The target is a single-stranded DNA-binding protein from Bacteroidota, of a family that protects DNA exposed during replication and repair.

Target sequence: MNSMRNRVQLIGHLGRDPECLEIGDRKLVKFSLATDQKFKNAEGEWETITTWHHVVAWGKIASQMEKVLTKGSEIMLEGKISNRSYEDKNGQKRYVSEIEVRDFMLIGYSRA

Starting design, a 66-residue minibinder: GSEEQARATIEEQLANGMSPERMLRFAERFKARLEEAKKNGEDPEYTERALRILERGEAILRALMQ

Folding the sequences together gives this model.
Amino acid sequence: MNSMRNRVQLIGHLGRDPECLEIGDRKLVKFSLATDQKFKNAEGEWETITTWHHVVAWGKIASQMEKVLTKGSEIMLEGKISNRSYEDKNGQKRYVSEIEVRDFMLIGYSRA
Amino acid sequence: GSEEQARATIEEQLANGMSPERMLRFAERFKARLEEAKKNGEDPEYTERALRILERGEAILRALMQ
């Protein structure tokens, strides 16, 4: 169940095809999602800030995403923030923030 | 346009096993958020396009559920 205390909603697009993996008998899908925010700067010109999010999905929802998502897909998604750490090849502890998908909807394609 | 885009994305998702009921519930949640963004003038061209896509998708999904 998606918790009200940890709920994220994003609208954005994929910059590349998703990476699709199987780990044991579970499907895993990973991709980066770009969200754009437009604002008017101090000179009166429109600027866009793009934020890239690491997105992961498991199981049935991952299978559905694999079938419909490609580079340029524009989606709405709902999920949660999942923070984890790992040790890199140099022995350094690294931190990753991911959005774990609970539901999504394909709404179009960017740069059509 | 956005009508053609809404139909194409709905048909593709249904063909890949997504539930019309789940998609309708999802669309309703995001439509509420986009209506608020519209009130606030946030990214008006994108917001209006996204609302049109969702409203068209809802109409298609409701017709399929009748």

The site lies mostly on the target's strands, where nonpolar I11, M76, L77 and F104 through I107 are accompanied by acidic E74, E78 and D103. A target helix adds Q64, K67 and V68, and a loop adds Y109. The binder meets this surface with three helices. All structures here are computed, and each verdict on binding is a prediction drawn from the modelled interface, not a measurement.

## Mutant 1: position 54

Changing L to Y at position 54, in the binder's third helix, is predicted to be strongly deleterious. Leucine rests against target M76, whereas tyrosine finds no lasting partner. Its large, polar-tipped ring probably fits poorly in this nonpolar space. The starting design stays.

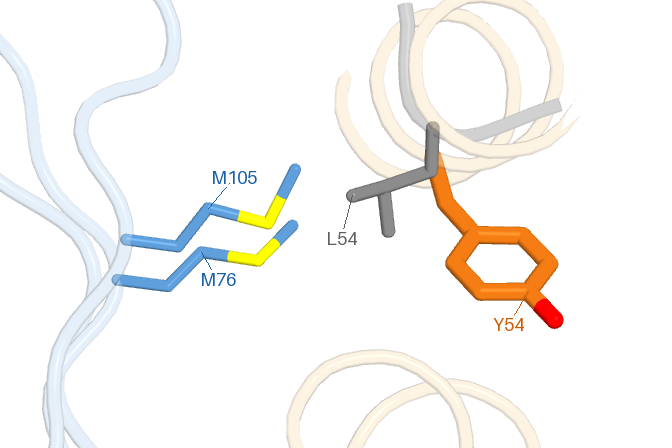
L to Y at position 54 near target M76 and M105, with the old side chain gray, the new one orange and target residues blue. Here and below, any dashes link polar atoms that lie close in one sampled model; some don't hold up in repeat predictions, and the text doesn't count them.

## Mutant 2: position 23

With M to L at position 23, in the second helix, the modelled interface improves. Both side chains touch target M105, but binder L54 now reaches it too, and binder Q5 gains a hydrogen bond to the backbone of target I107. The less flexible leucine may help seat the helices. This becomes the best design so far.

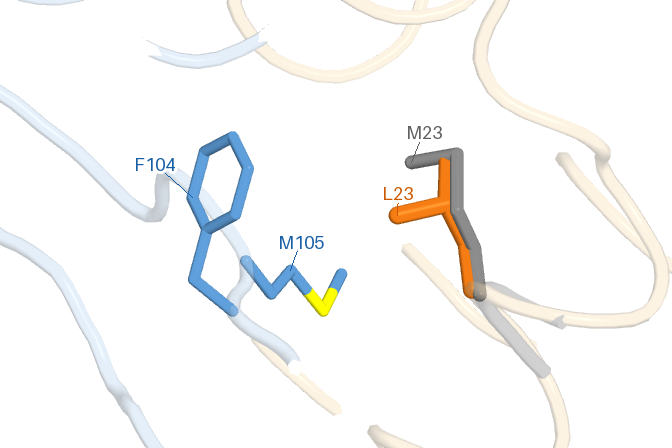
M to L at position 23, with target F104 and M105.

## Mutant 3: position 12

E to Q at position 12, in the first helix, is predicted to be neutral. Like glutamate, glutamine touches target V68 and hydrogen-bonds to target Y109, so the negative charge appears dispensable. Polar links from binder Q5 and R49 lapse without evident cost. The mutation is not kept.

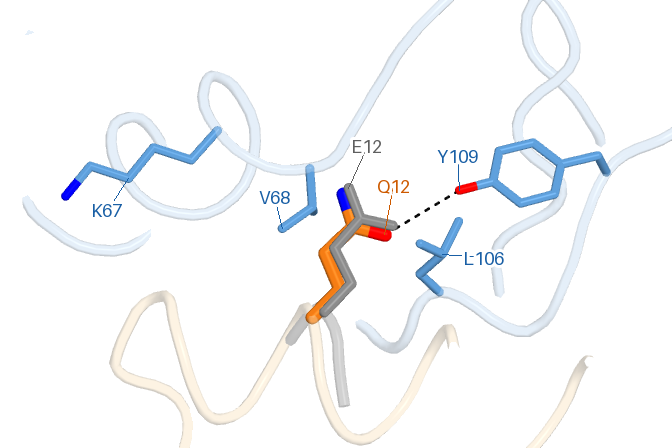
E to Q at position 12, beside target V68 and Y109.

## Mutant 4: positions 18 and 30

This mutant combines M to N at position 18, in a loop, with F to V at position 30, in the second helix. The modelled interface deteriorates sharply. Binder M18 lies against target Q64 and F104, while asparagine only hydrogen-bonds to Q64. Binder F30 spans target Q9, I11, M76 and L77, while valine reaches only M76. Either loss of packing could be responsible, and both mutations are dropped.

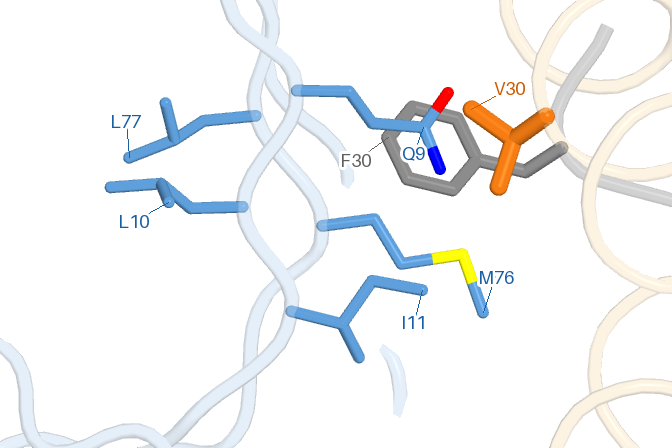
F to V at position 30, with target Q9, I11, M76 and L77.

## Mutant 5: positions 12 and 22

Together, E to D at position 12 and R to I at position 22 are predicted to be deleterious. The shorter aspartate keeps the hydrogen bond to target Y109 but loses target V68. In the second helix, isoleucine gives up arginine's salt bridge to target D103 and hydrogen bond to target Q64. The effects cannot be separated, and neither mutation is retained.

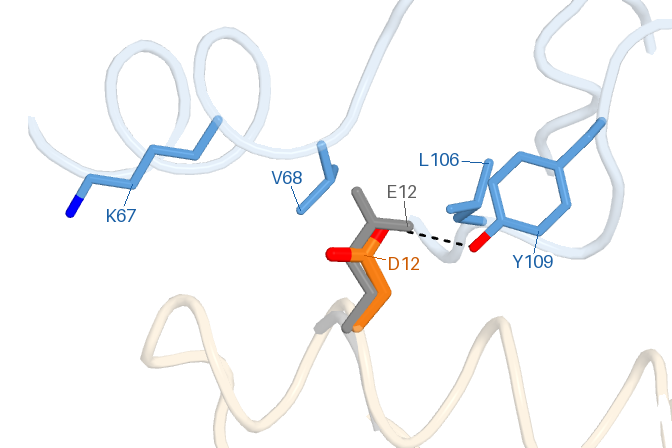
E to D at position 12, near target V68 and Y109.

## Mutant 6: position 29

After R to K at position 29, in the second helix, the modelled interface is about as good as before. Arginine pairs with target E78 and D103, lysine with E78 alone. A positive charge that reaches E78 may be enough here. The design keeps R29.

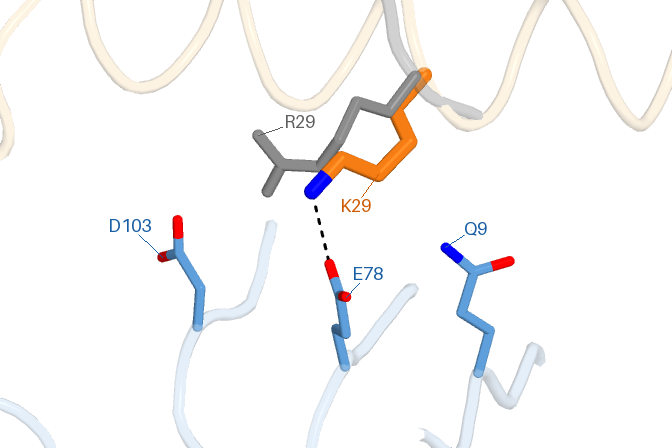
R to K at position 29, with target Q9, E78 and D103.

## Mutant 7: position 54

L to F at position 54 is predicted to be highly deleterious. Leucine's contacts with target M76 and M105 vanish, and the ring forms no stable replacement. Since phenylalanine fares like tyrosine without having a hydroxyl, aromatic size or shape is the likelier difficulty. Leucine remains.

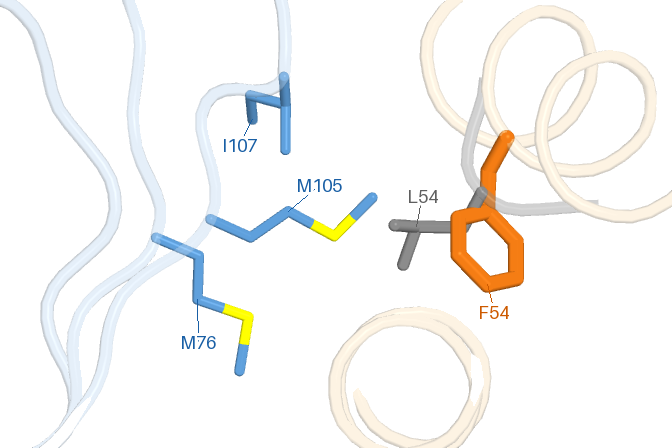
L to F at position 54, near target M76, M105 and I107.

## Mutant 8: positions 22 and 43

When R to W at position 22 accompanies D to S at position 43, the modelled interface deteriorates greatly. Tryptophan touches target I61 and hydrogen-bonds to target D103, but cannot replace arginine's ion pair. In a binder loop, serine loses aspartate's salt bridge to target K38. Lost charge pairing at either site is a plausible cause, and the mutant is discarded.

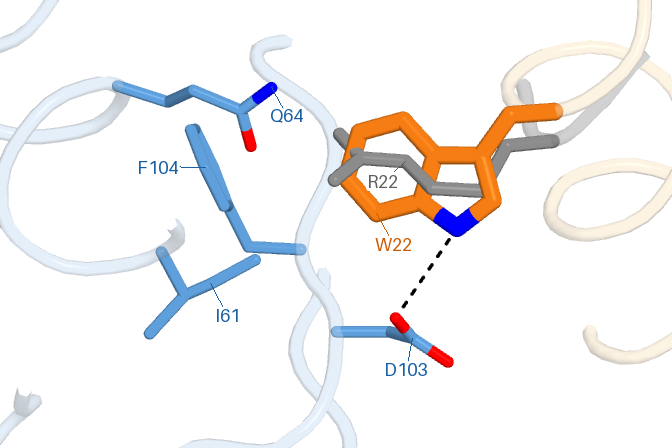
R to W at position 22, with target I61, Q64 and D103.

## Mutant 9: position 26

F to N at position 26, in the second helix, is predicted to be neutral. The ring covers target M76, L77 and D103 through M105. Asparagine covers less, but still touches M105 and hydrogen-bonds to D103 and the backbone of F104. These bonds may offset the lost packing. The best design so far keeps F26.

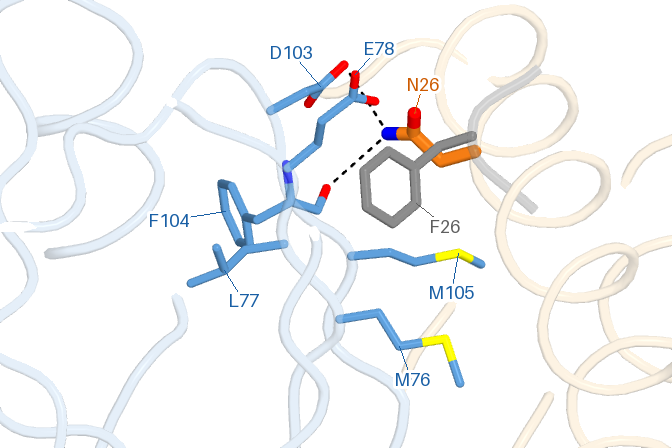
F to N at position 26, among target M76, D103, F104 and M105.

## Mutant 10: position 26

With F to Y at position 26, the modelled interface deteriorates severely. Tyrosine hydrogen-bonds to target D103 but loses target M76, L77 and M105. Lost packing alone is an incomplete explanation, since asparagine also sheds much of it. Perhaps the hydroxyl displaces the ring, without the backbone bond that asparagine gains in return. Phenylalanine stays.

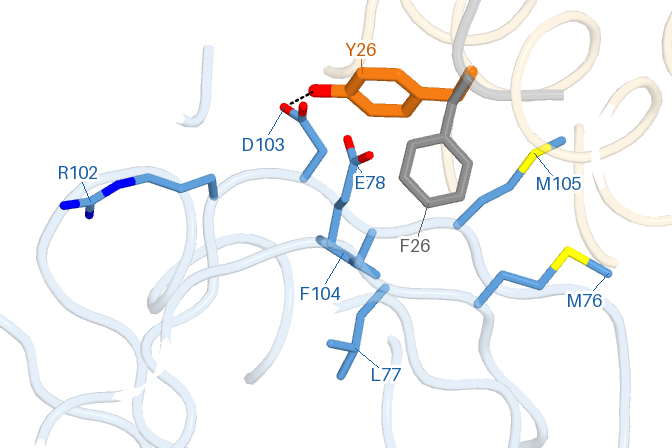
F to Y at position 26, with target M76, L77 and D103 through M105.

## Mutant 11: position 30

The mutation F to L at position 30 is predicted to be strongly deleterious. Leucine holds target I11 and M76 but no longer reaches target Q9 or L77. Made alone, this change suggests that nonpolar character is insufficient and that the ring's breadth matters. It is not carried forward.

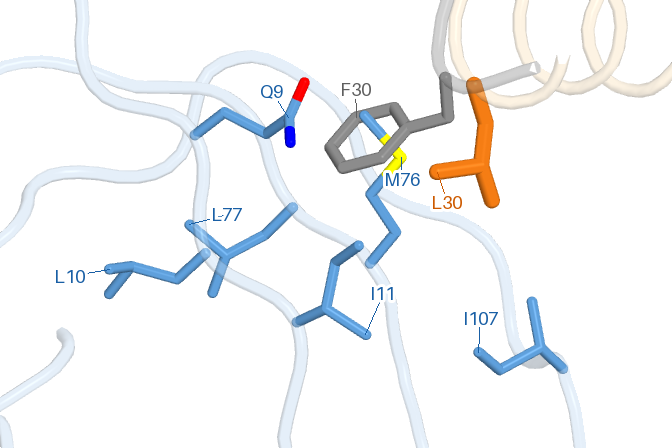
F to L at position 30, beside target Q9, I11, M76 and L77.

## Mutant 12: positions 22 and 29

R to A at position 22 is paired with R to S at position 29, and the modelled interface deteriorates by a wide margin. Alanine only grazes target D103, and serine hydrogen-bonds to target Q9. The arginines' salt bridges to target E78 and D103 are gone, probably leaving this acidic patch poorly compensated. The design keeps both arginines.

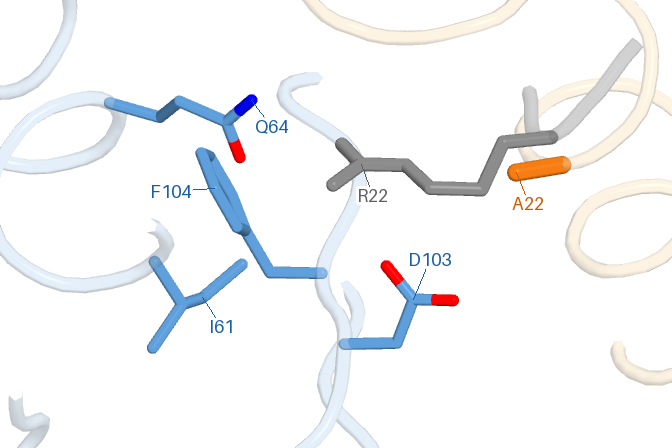
R to A at position 22, near target Q64 and D103.

## Mutant 13: positions 23 and 30

Combining L to E at position 23 with F to V at position 30 is predicted to be highly deleterious. Glutamate still touches target M105, placing a charge against a nonpolar side chain, and valine again retains only target M76. The binder also shifts, and its E12 loses the hydrogen bond to target Y109. Both mutations may contribute, and neither is kept.

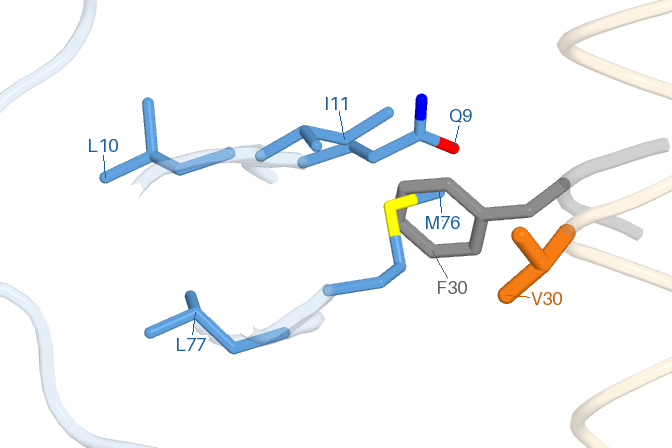
F to V at position 30, shown with target Q9, I11, M76 and L77.

## Mutant 14: positions 16 and 43

With N to Y at position 16, in the first helix, and D to Y at position 43, the modelled interface deteriorates. Binder Y16 touches target K67 and V68, just as asparagine does. Binder Y43 merely brushes target Q37, giving up the salt bridge to target K38. That loss may matter, but it is not tested alone. The pair is set aside.

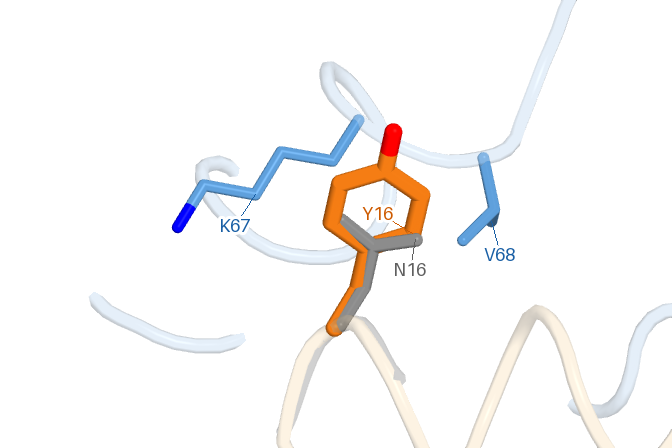
N to Y at position 16, beside target K67 and V68.

## Mutant 15: positions 12 and 46

E to F at position 12 and Y to L at position 46 are together predicted to be beneficial. Phenylalanine trades the hydrogen bond to target Y109 for packing against it, keeps target V68 and adds target L106. In the third helix, leucine retains target I11 but releases target E74, while neighbouring binder E45 gains a salt bridge to target K38. Broader nonpolar contact at position 12 could explain the gain, though neither mutation can be credited alone. Both join L23 in the best design so far.

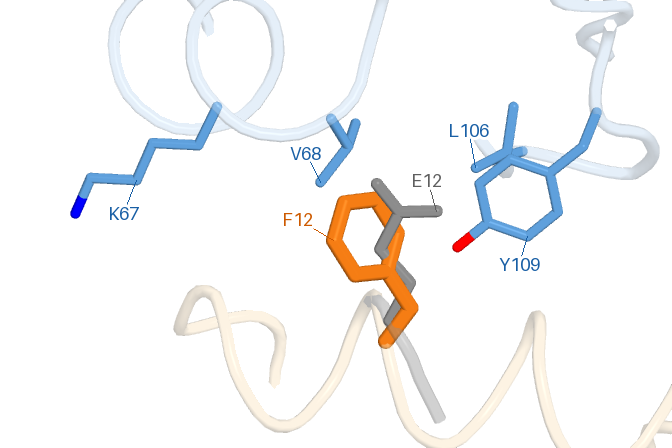
E to F at position 12, with target V68, L106 and Y109.

## Mutant 16: positions 50 and 56

In the third helix, A to G at position 50 and R to Y at position 56 are jointly predicted to be neutral. Alanine only skims target I11 and M76, and glycine skims M76. Neither residue at position 56 engages the target persistently, so there seems little contact to lose. The mutations are not adopted.

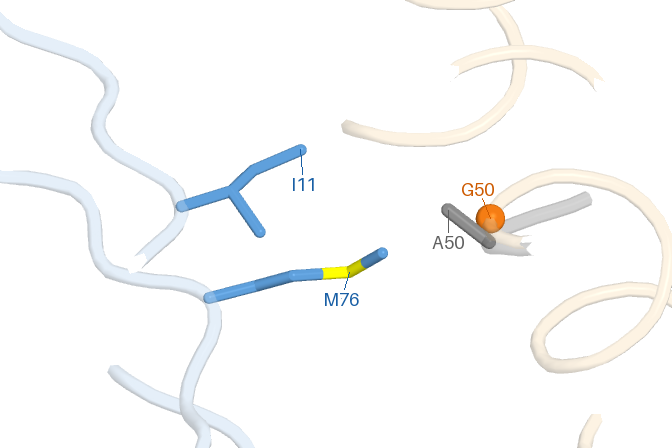
A to G at position 50, near target I11 and M76.

## Mutant 17: position 53

After I to A at position 53, also in the third helix, the modelled interface deteriorates. Alanine still touches target I107, but the binder settles differently, and its F12 leaves target V68 and L106 for target Q64. Isoleucine's bulk may help hold the binder in register, and the design retains it.

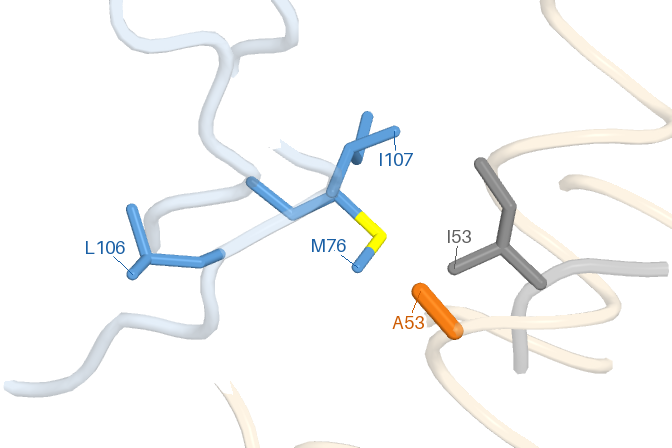
I to A at position 53, with target M76, L106 and I107.

## The resulting design

The best design overall is mutant 15, carrying E to F at position 12, M to L at position 23 and Y to L at position 46. It is predicted to bind far better than the starting design, and its interface is modelled with confidence.

Final sequence: GSEEQARATIEFQLANGMSPERLLRFAERFKARLEEAKKNGEDPELTERALRILERGEAILRALMQ

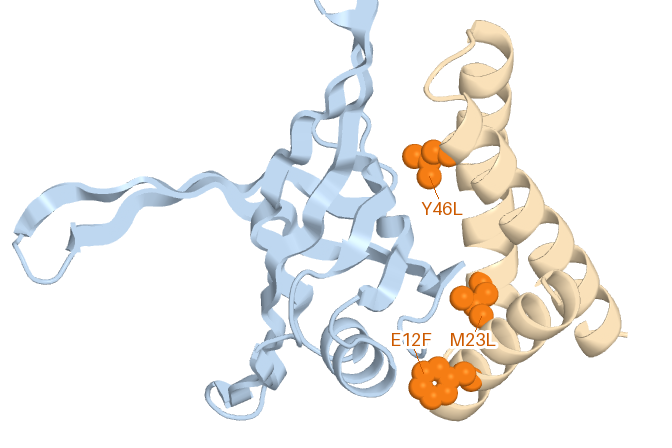
The final complex, with the target pale blue, the binder pale orange and side chains that differ from the start as orange spheres.

## What the target wants

The predictions favor a closely fitted nonpolar centre. Binder F30 spreads a broad ring over target I11 and M76, binder L23 and L54 meet target M105, and binder I53 rests on target I107. Position 26 accepts either phenylalanine's packing or asparagine's hydrogen bonds.

Around this centre, they favor positive charges facing target D103 and E78: arginine at position 22, and arginine or lysine at 29. Nonpolar binder residues F12 and L46 are favored as a pair.

The predictions argue against aromatic rings at position 54, tyrosine at 26, and smaller side chains at 30 or 53. Less certainly, because the evidence comes from combined mutations, they also discourage an acid at 23, a short polar residue at 18, and removing the charges at 22, 29 or 43.